A binder for this site faces a mixed chemical problem. Acidic side chains lie among aromatic and aliphatic ones, spread over helices, strands and loops, and an incoming protein must cover the greasy patches without burying charges that have no partner. The target is a Knr4/Smi1-like domain-containing protein from Mobiluncus curtisii, possibly a single domain of it, and the binder is a helical miniprotein of 92 residues. All structures and binding effects here are predictions drawn from modelled interfaces, not measurements.

Target sequence: MQQEKQKEFKASHPELFGQYPKFCKALAKVLDPTDKIQPAAAEEQIRDQESVLDFTLPSQVRKFFLLTAGINVSTGVILTLSGMFDLTIHGERYCVLGEFWKEADGDQLLLRPGEDTIWYYAHEQDKVRRLCNDMTELLEKKLARYLNEH

Starting binder: RRRRRRRRMRRRLRRAYNRIKLYVGNFIERNRDDREELASDRRFRNVIRQIDRLLDEYEDIYNDYGGDRELYDQLEDVLEEFDDFVRRWKRR

Predicted starting complex, target first:
Amino acid sequence: MQQEKQKEFKASHPELFGQYPKFCKALAKVLDPTDKIQPAAAEEQIRDQESVLDFTLPSQVRKFFLLTAGINVSTGVILTLSGMFDLTIHGERYCVLGEFWKEADGDQLLLRPGEDTIWYYAHEQDKVRRLCNDMTELLEKKLARYLNEH
Amino acid sequence: RRRRRRRRMRRRLRRAYNRIKLYVGNFIERNRDDREELASDRRFRNVIRQIDRLLDEYEDIYNDYGGDRELYDQLEDVLEEFDDFVRRWKRR
């Protein structure tokens, strides 16, 4: 049953599954028919969003969007190119990568200019803290663990 | 099963509400110096009016009903329309 969902996911999204197998295995188990996985973004779409944001995506983040323009999952994981926006917290500029409801619904994942580090915004406490080293660790460790547990 | 789906929709709707408040609120704050130009822009006025209506609708039903698929879809649509405005605004 769970293995059949993973098999179907792999058949539908082979490149994403190949690049991020732990994330995709966990994701396949929790996907609801109303959840959305977008097709790969074109380079122009990525450059257009970078221009709007005035922000250059880390290479691993760009690589992710070249495999899917976005994933929106009802269990509290949202990573969409079009959903990114800039946000100022305590005088520091961030780019919102997406949402990860680790501690509370609506908590954000943040990027800083020139860094691969993924930051976590605990919005109820209005606090920013370091979450992990890069996009690969976010997907393959943090989000995969979260999706497996929820 | 129906309770699980209703809970997922409630979480999606609350998430959309929080996102639009953060996104729109941050845009307005970042563009405070141009607030009169924004207020006179017909596209901005139209999309902000839709956003305000939908946020008010959410706040009216939040404690009573929880989730609403149609409201969720409308919030996502207006967020996309606002994003289109932001893209045009930055290129003016």

Each step makes one substitution in the template, meaning the best design so far, and is compared with it. The first template is the starting binder, which the modelling cannot place reliably on the target.

## Step 1: N18R

Is this binder improved by N18R?

Result: It appears not; predicted binding hardly changes. Binder Asn18, in helix 1, trades a short neutral amide for a long, positively charged side chain. Neither version settles into a trustworthy pose, so there are no contacts to compare. The template keeps Asn18.

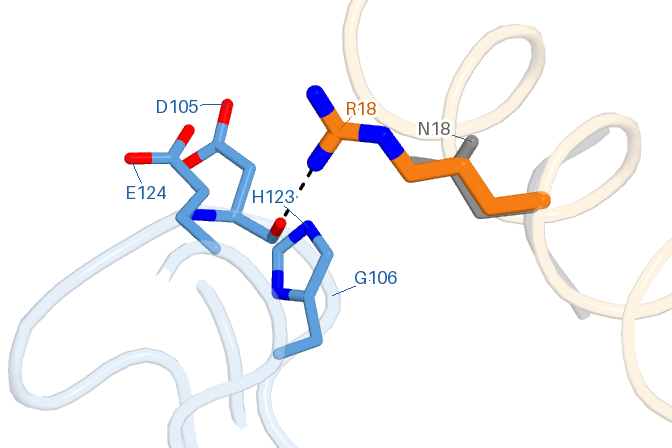
N18R near target Asp105, Gly106, His123 and Glu124, with the old side chain gray, the new one orange and target residues blue. Each close-up shows one of several predicted models, with close polar atoms joined by dashes; the discussion ignores those that don't recur across predictions.

## Step 2: L22N

If we introduce L22N, should we expect the binder to improve?

Result: No, expect a decline. A hydrophobic side chain in helix 1 becomes a polar one that is also less suited to a helix. Either property could matter, but the placement is too uncertain to tell. Leu22 stays.

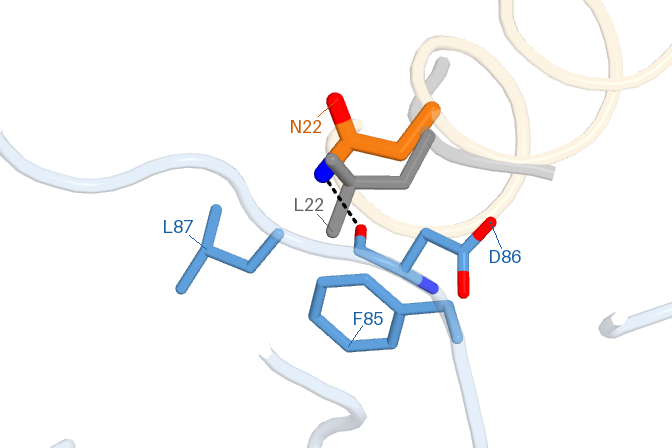
L22N near target Phe85, Asp86 and Leu87, with the old binder laid onto the new pose.

## Step 3: R91K

Is R91K likely to harm binding?

Result: No, it is likely neutral. This exchange near the end of helix 4 preserves a long side chain and a positive charge, which may be why so little changes. The binder's position remains unresolved, and Arg91 is retained.

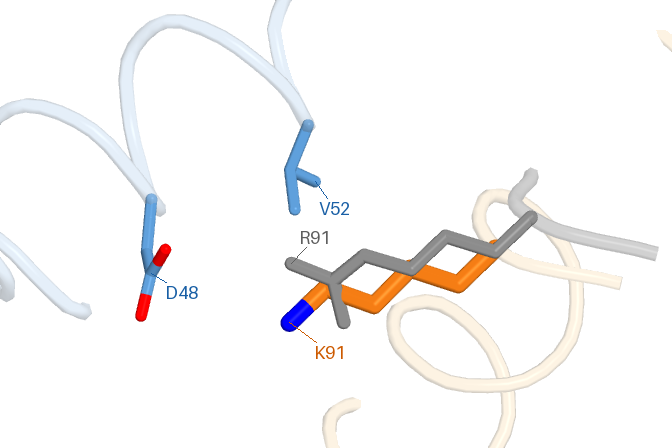
R91K with target Asp48 and Val52.

## Step 4: L22Q

Should L22Q go into an affinity-maturation round?

Result: No; it is predicted to undermine binding. Glutamine suits a helix better than asparagine, yet it also falls short of leucine. No dependable contacts are available, but the two results together suggest that position 22 needs hydrophobic character. The template is unchanged.

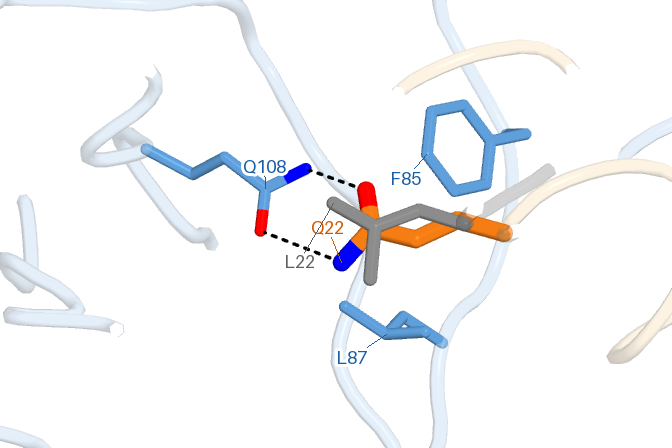
L22Q with target Phe85, Leu87 and Gln108.

## Step 5: K90Q

Does K90Q give a better binder?

Result: It appears not; predicted binding worsens. Glutamine removes a positive charge from helix 4 and shortens the side chain. That could be costly against a surface bearing acidic groups, though neither model is firm enough to identify a partner. Lys90 stays.

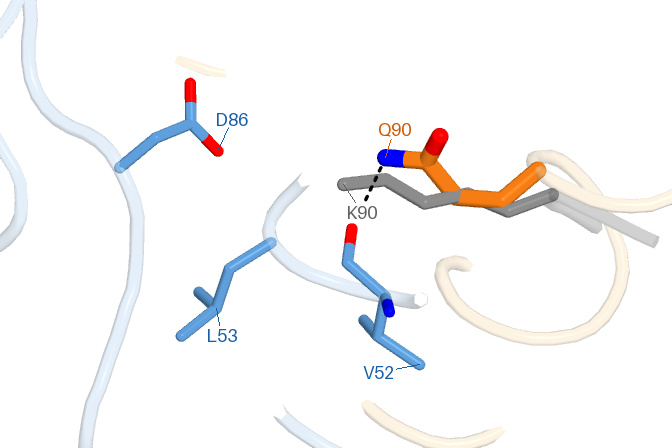
K90Q with target Val52, Leu53 and Asp86.

## Step 6: R87Q

With R87Q in place, should we expect an improvement?

Result: No, a decline is expected. Binder Arg87, about one turn earlier in helix 4, likewise gives up charge and reach. With both poses in doubt, the loss cannot be traced to a particular contact. The substitution is dropped.

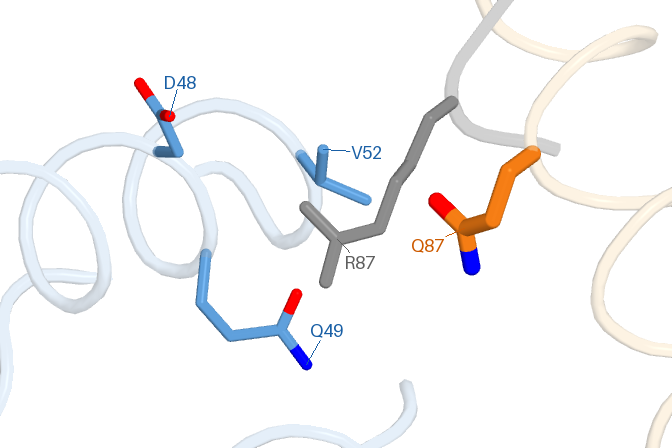
R87Q with target Asp48, Gln49 and Val52.

## Step 7: R12A

Is R12A likely to be harmful?

Result: No, it is likely neutral. Cutting this helix 1 arginine back to a methyl group removes a charge while keeping a good helix former. In this poorly placed binder, then, not every positive charge appears necessary. The template keeps Arg12.

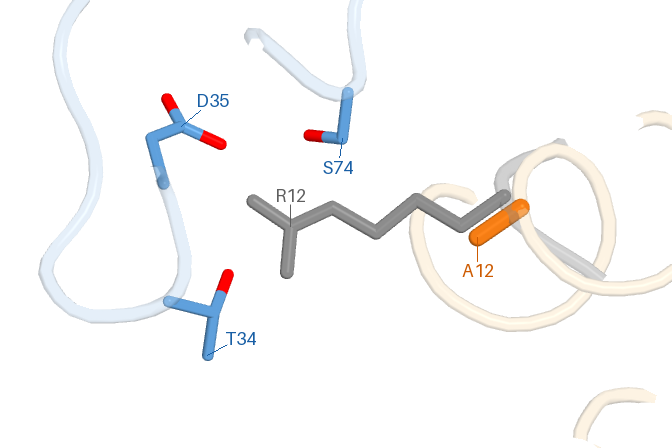
R12A with target Thr34, Asp35 and Ser74.

## Step 8: Y23N

Does Y23N belong in a maturation round?

Result: No; it seems to weaken predicted binding. Helix 1 loses a broad aromatic ring and receives a small amide. Reduced packing surface is a plausible cause, although no reliable pose supports it. Tyr23 remains.

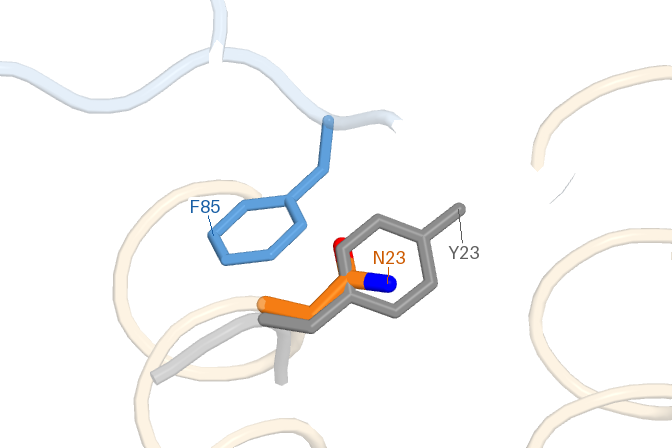
Y23N with target Phe85.

## Step 9: R87F

Is the binder improved by R87F?

Result: It appears not; modelled binding worsens. The placement is again uncertain. Since both a polar amide and an aromatic ring do worse at this helix 4 position, the charge or long flexible reach of arginine may be what counts. Arg87 is kept.

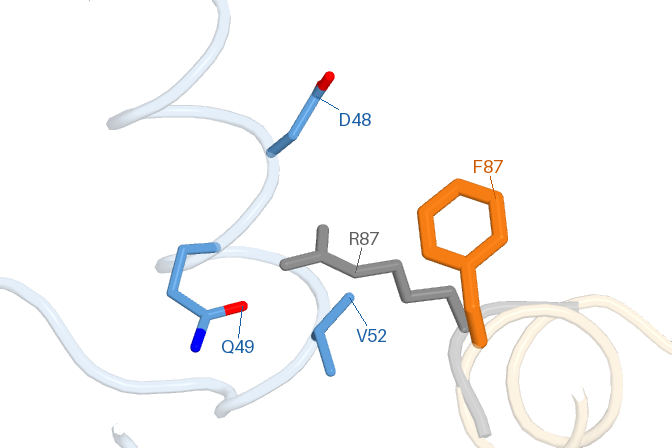
R87F with target Asp48, Gln49 and Val52.

## Step 10: N26Y

If we introduce N26Y, is a gain to be expected?

Result: No, expect a decline. A compact polar residue in helix 1 becomes a bulky aromatic one. The ring may be hard to accommodate, but the models are too unsettled to show this. Asn26 stays.

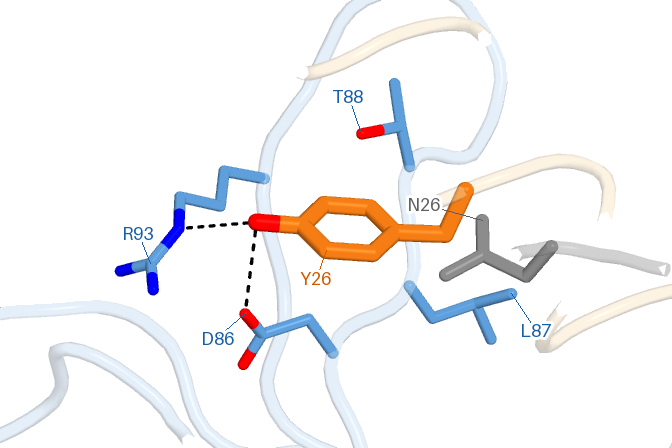
N26Y with target Asp86, Leu87, Thr88 and Arg93.

## Step 11: R30Y

Is R30Y likely to hurt binding?

Result: Yes, it is likely harmful. Tyrosine can still donate a hydrogen bond from this part of helix 1, but it cannot form a salt bridge and is more rigid than arginine. Without a credible pose the cause stays open. The template retains Arg30.

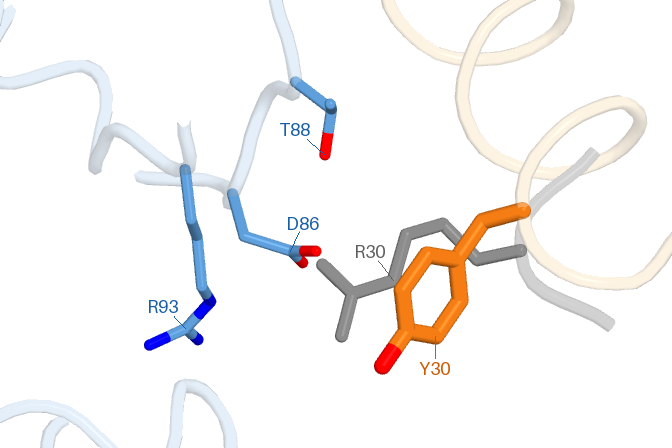
R30Y with target Asp86, Thr88 and Arg93.

## Step 12: R14K

Should R14K go into a maturation round?

Result: It is optional; predicted binding seems unaffected. Lysine preserves the positive charge at this helix 1 position, and neither version finds a well-defined place on the target. With nothing gained, Arg14 stays.

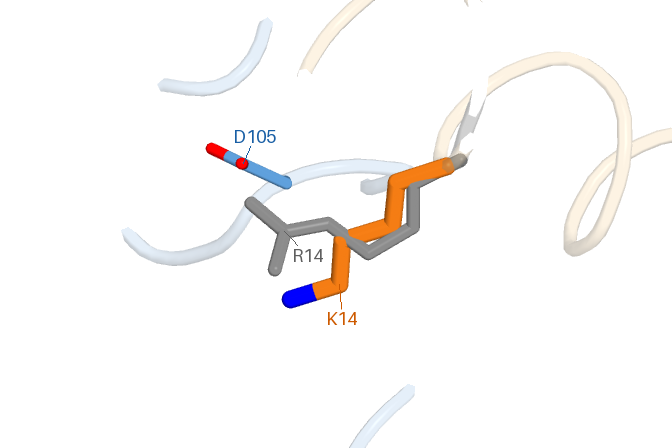
R14K with target Asp105.

## Step 13: R15S

Is this binder improved by R15S?

Result: It appears so, and the predicted gain is large. With Arg15 the binder has no reliable placement; with Ser15 it takes up a definite pose. The serine, in helix 1, hydrogen bonds to target Glu99 and rests against Trp101.

Arginine might seem the natural partner for a glutamate, but complementary charge helps only if the side chain fits. A reasonable inference is that arginine is too large here, while serine lets the helix approach closely and still offers the carboxylate a hydroxyl. R15S enters the template.

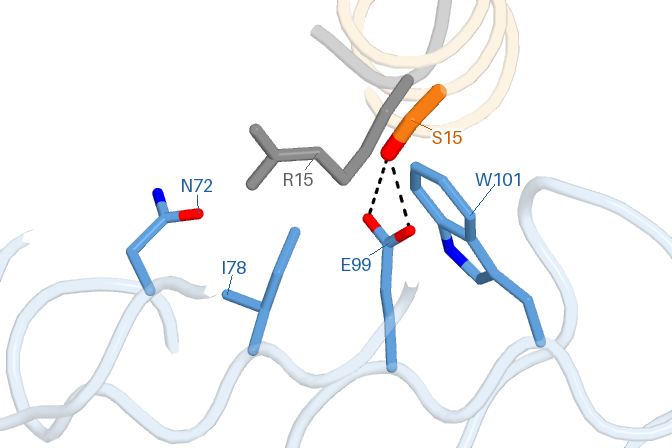
R15S with target Asn72, Ile78, Glu99 and Trp101.

## Step 14: N26S

If we introduce N26S, should we expect the binder to improve?

Result: No, expect no meaningful change. Binder Asn26 hydrogen bonds to the backbone of target Asp86 and Thr88 and lies against Leu87, and serine does all the same things. Together with the earlier decline for tyrosine, this suggests that a compact polar side chain suits this stretch of target strand. Asn26 remains in the template.

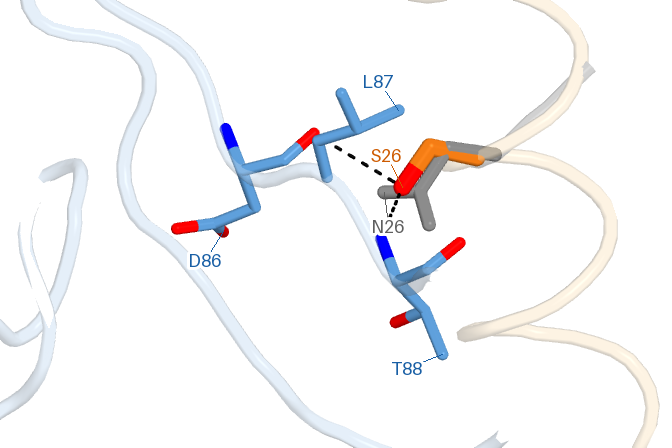
N26S with target Asp86, Leu87 and Thr88.

## Step 15: Y62D

Is Y62D likely to be harmful to binding?

Result: No, it is likely beneficial. Position 62 lies in a binder loop, and neither tyrosine nor aspartate makes lasting contact with the target. Elsewhere, binder Arg8 loses its hydrogen bond and packing with target Ser74, so the contacts do not explain the gain. An effect on the binder's own shape or charge balance is possible. Y62D joins R15S in the template.

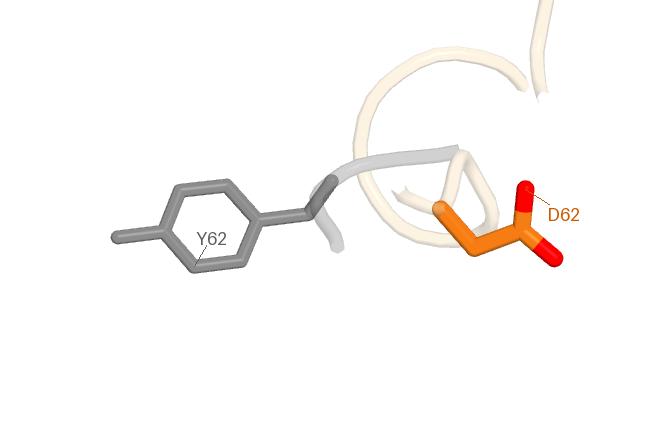
Y62D with the old binder laid onto the new pose and no target residue close enough to draw.

## Step 16: N18D

Should N18D go into a maturation round?

Result: No; it is predicted to undermine binding severely. In the template, binder Asn18 hydrogen bonds to the backbone of target Gly106 and sits against His123. With aspartate, the whole binder loses its well-defined pose.

The two side chains are nearly the same shape, which points to chemistry as the cause. Aspartate lacks the amide's hydrogen bond donor and would bring a negative charge near the loop carrying target Asp105. Asn18 stays.

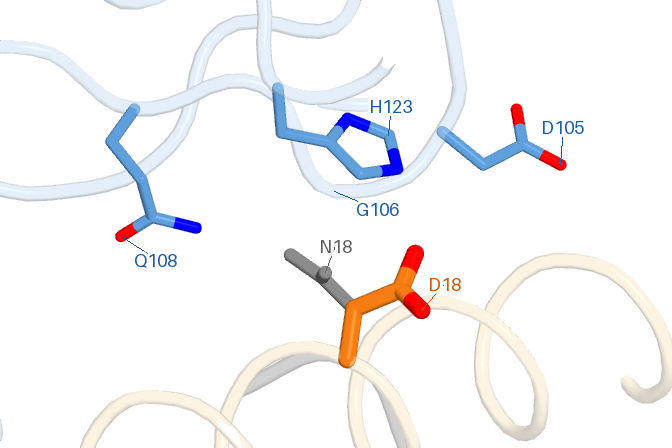
N18D near target Asp105, Gly106, Gln108 and His123, with the variant laid onto the earlier design's pose.

## Step 17: D83I

Does D83I improve the binder?

Result: It appears so; predicted binding strengthens. Binder Asp83, in helix 4, has no persistent target contact, whereas isoleucine packs against target Phe85. A branched hydrocarbon is a better neighbour for an aromatic ring than a carboxylate, which prefers water, and this probably contributes to the gain.

Helix 1 adjusts as well. Binder Arg19 and Leu22 leave target Phe85, and Arg8 gives up a salt bridge with target Asp32 while regaining its hydrogen bond to Ser74. Binder Ser15 now touches target Asp105, and binder Tyr23 reaches target Val96. D83I is carried forward with R15S and Y62D.

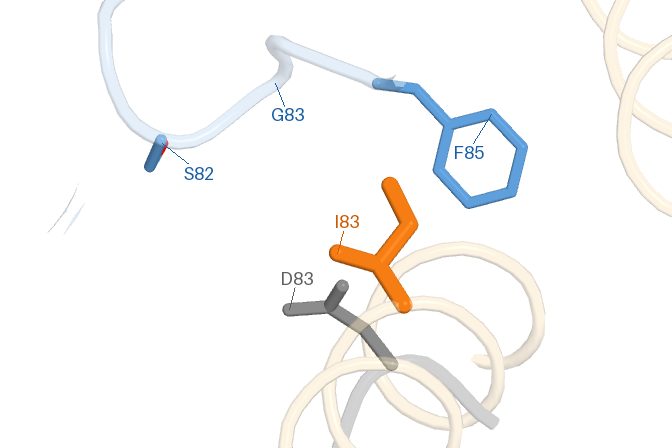
D83I with target Ser82, Gly83 and Phe85.

## Step 18: N18R

If we introduce N18R into this template, should we expect an improvement?

Result: No, expect a large decline. Binder Asn18 now hydrogen bonds to the backbone of target Asp105 and to His123, against which it also packs. Arginine keeps all of these, but its neighbours shift. Binder Arg14 and Ser15 lose their packing with target Asp105, and binder Leu22 loses target Gln108. In exchange, Leu22 touches target Phe85, binder Arg8 pairs with target Asp32, and binder Asn26 hydrogen bonds to the backbone of target Asp86.

These trades do not clearly account for so large a fall, though the longer side chain may disturb the seating of helix 1. The same substitution is neutral in step 1, perhaps because that template has no settled fit to disturb. Asn18 is retained.

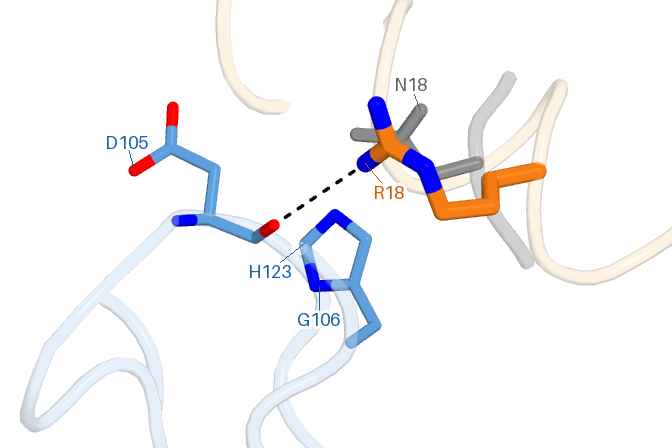
N18R with target Asp105, Gly106 and His123.

## What this target wants

The best design carries R15S, Y62D and D83I. It is predicted to bind far better than the starting binder, through an interface modelled with confidence.

Final binder: RRRRRRRRMRRRLRSAYNRIKLYVGNFIERNRDDREELASDRRFRNVIRQIDRLLDEYEDIDNDYGGDRELYDQLEDVLEEFIDFVRRWKRR

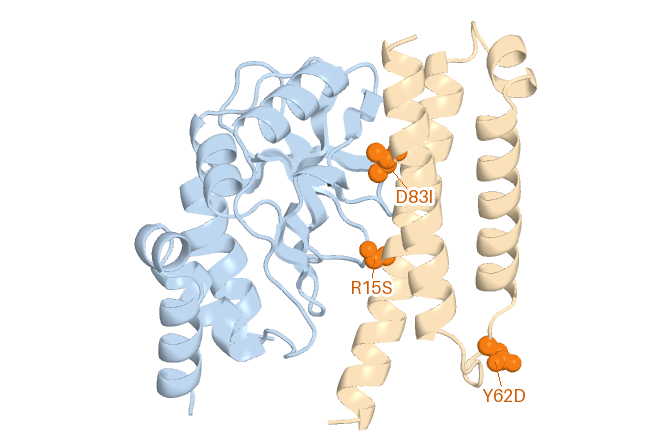
The final complex, with the target pale blue, the binder pale orange and side chains that differ from the start as orange spheres.

The predictions favor small polar side chains in the middle of binder helix 1: serine at 15 against target Glu99 and Trp101, asparagine at 18 between the Asp105 backbone and His123, and asparagine or serine at 26 beside Leu87 and the Thr88 backbone.

They also favor a hydrophobic patch shared between two helices. Binder Leu22 meets target Leu87, Gln108 and Tyr121, while binder Tyr23 covers target Phe85 and Val96 and hydrogen bonds to Gln108. From helix 4, Phe82, Ile83 and Val86 gather around the same Phe85 ring.

Long basic side chains complete the modelled interface. Binder Arg11 and Arg14 pair with target Asp105, Arg12 with Asp35, Arg19 with Glu99, and both Arg30 and Lys90 with Asp86. Binder Arg87 and Lys90 also lie against target Val52. These contacts need not be equally valuable, since alanine at 12 and lysine at 14 are tolerated in the starting binder. Away from the interface, aspartate is favored over tyrosine at 62 for reasons that remain unclear.

The predictions argue most strongly against arginine at 15 and, once the binder is seated, aspartate or arginine at 18. They also prefer isoleucine to aspartate at 83. More tentatively, because the evidence comes from uncertain poses, they disfavor polar amides at 22 and 23, tyrosine at 26, and loss of the basic side chains at 30, 87 and 90.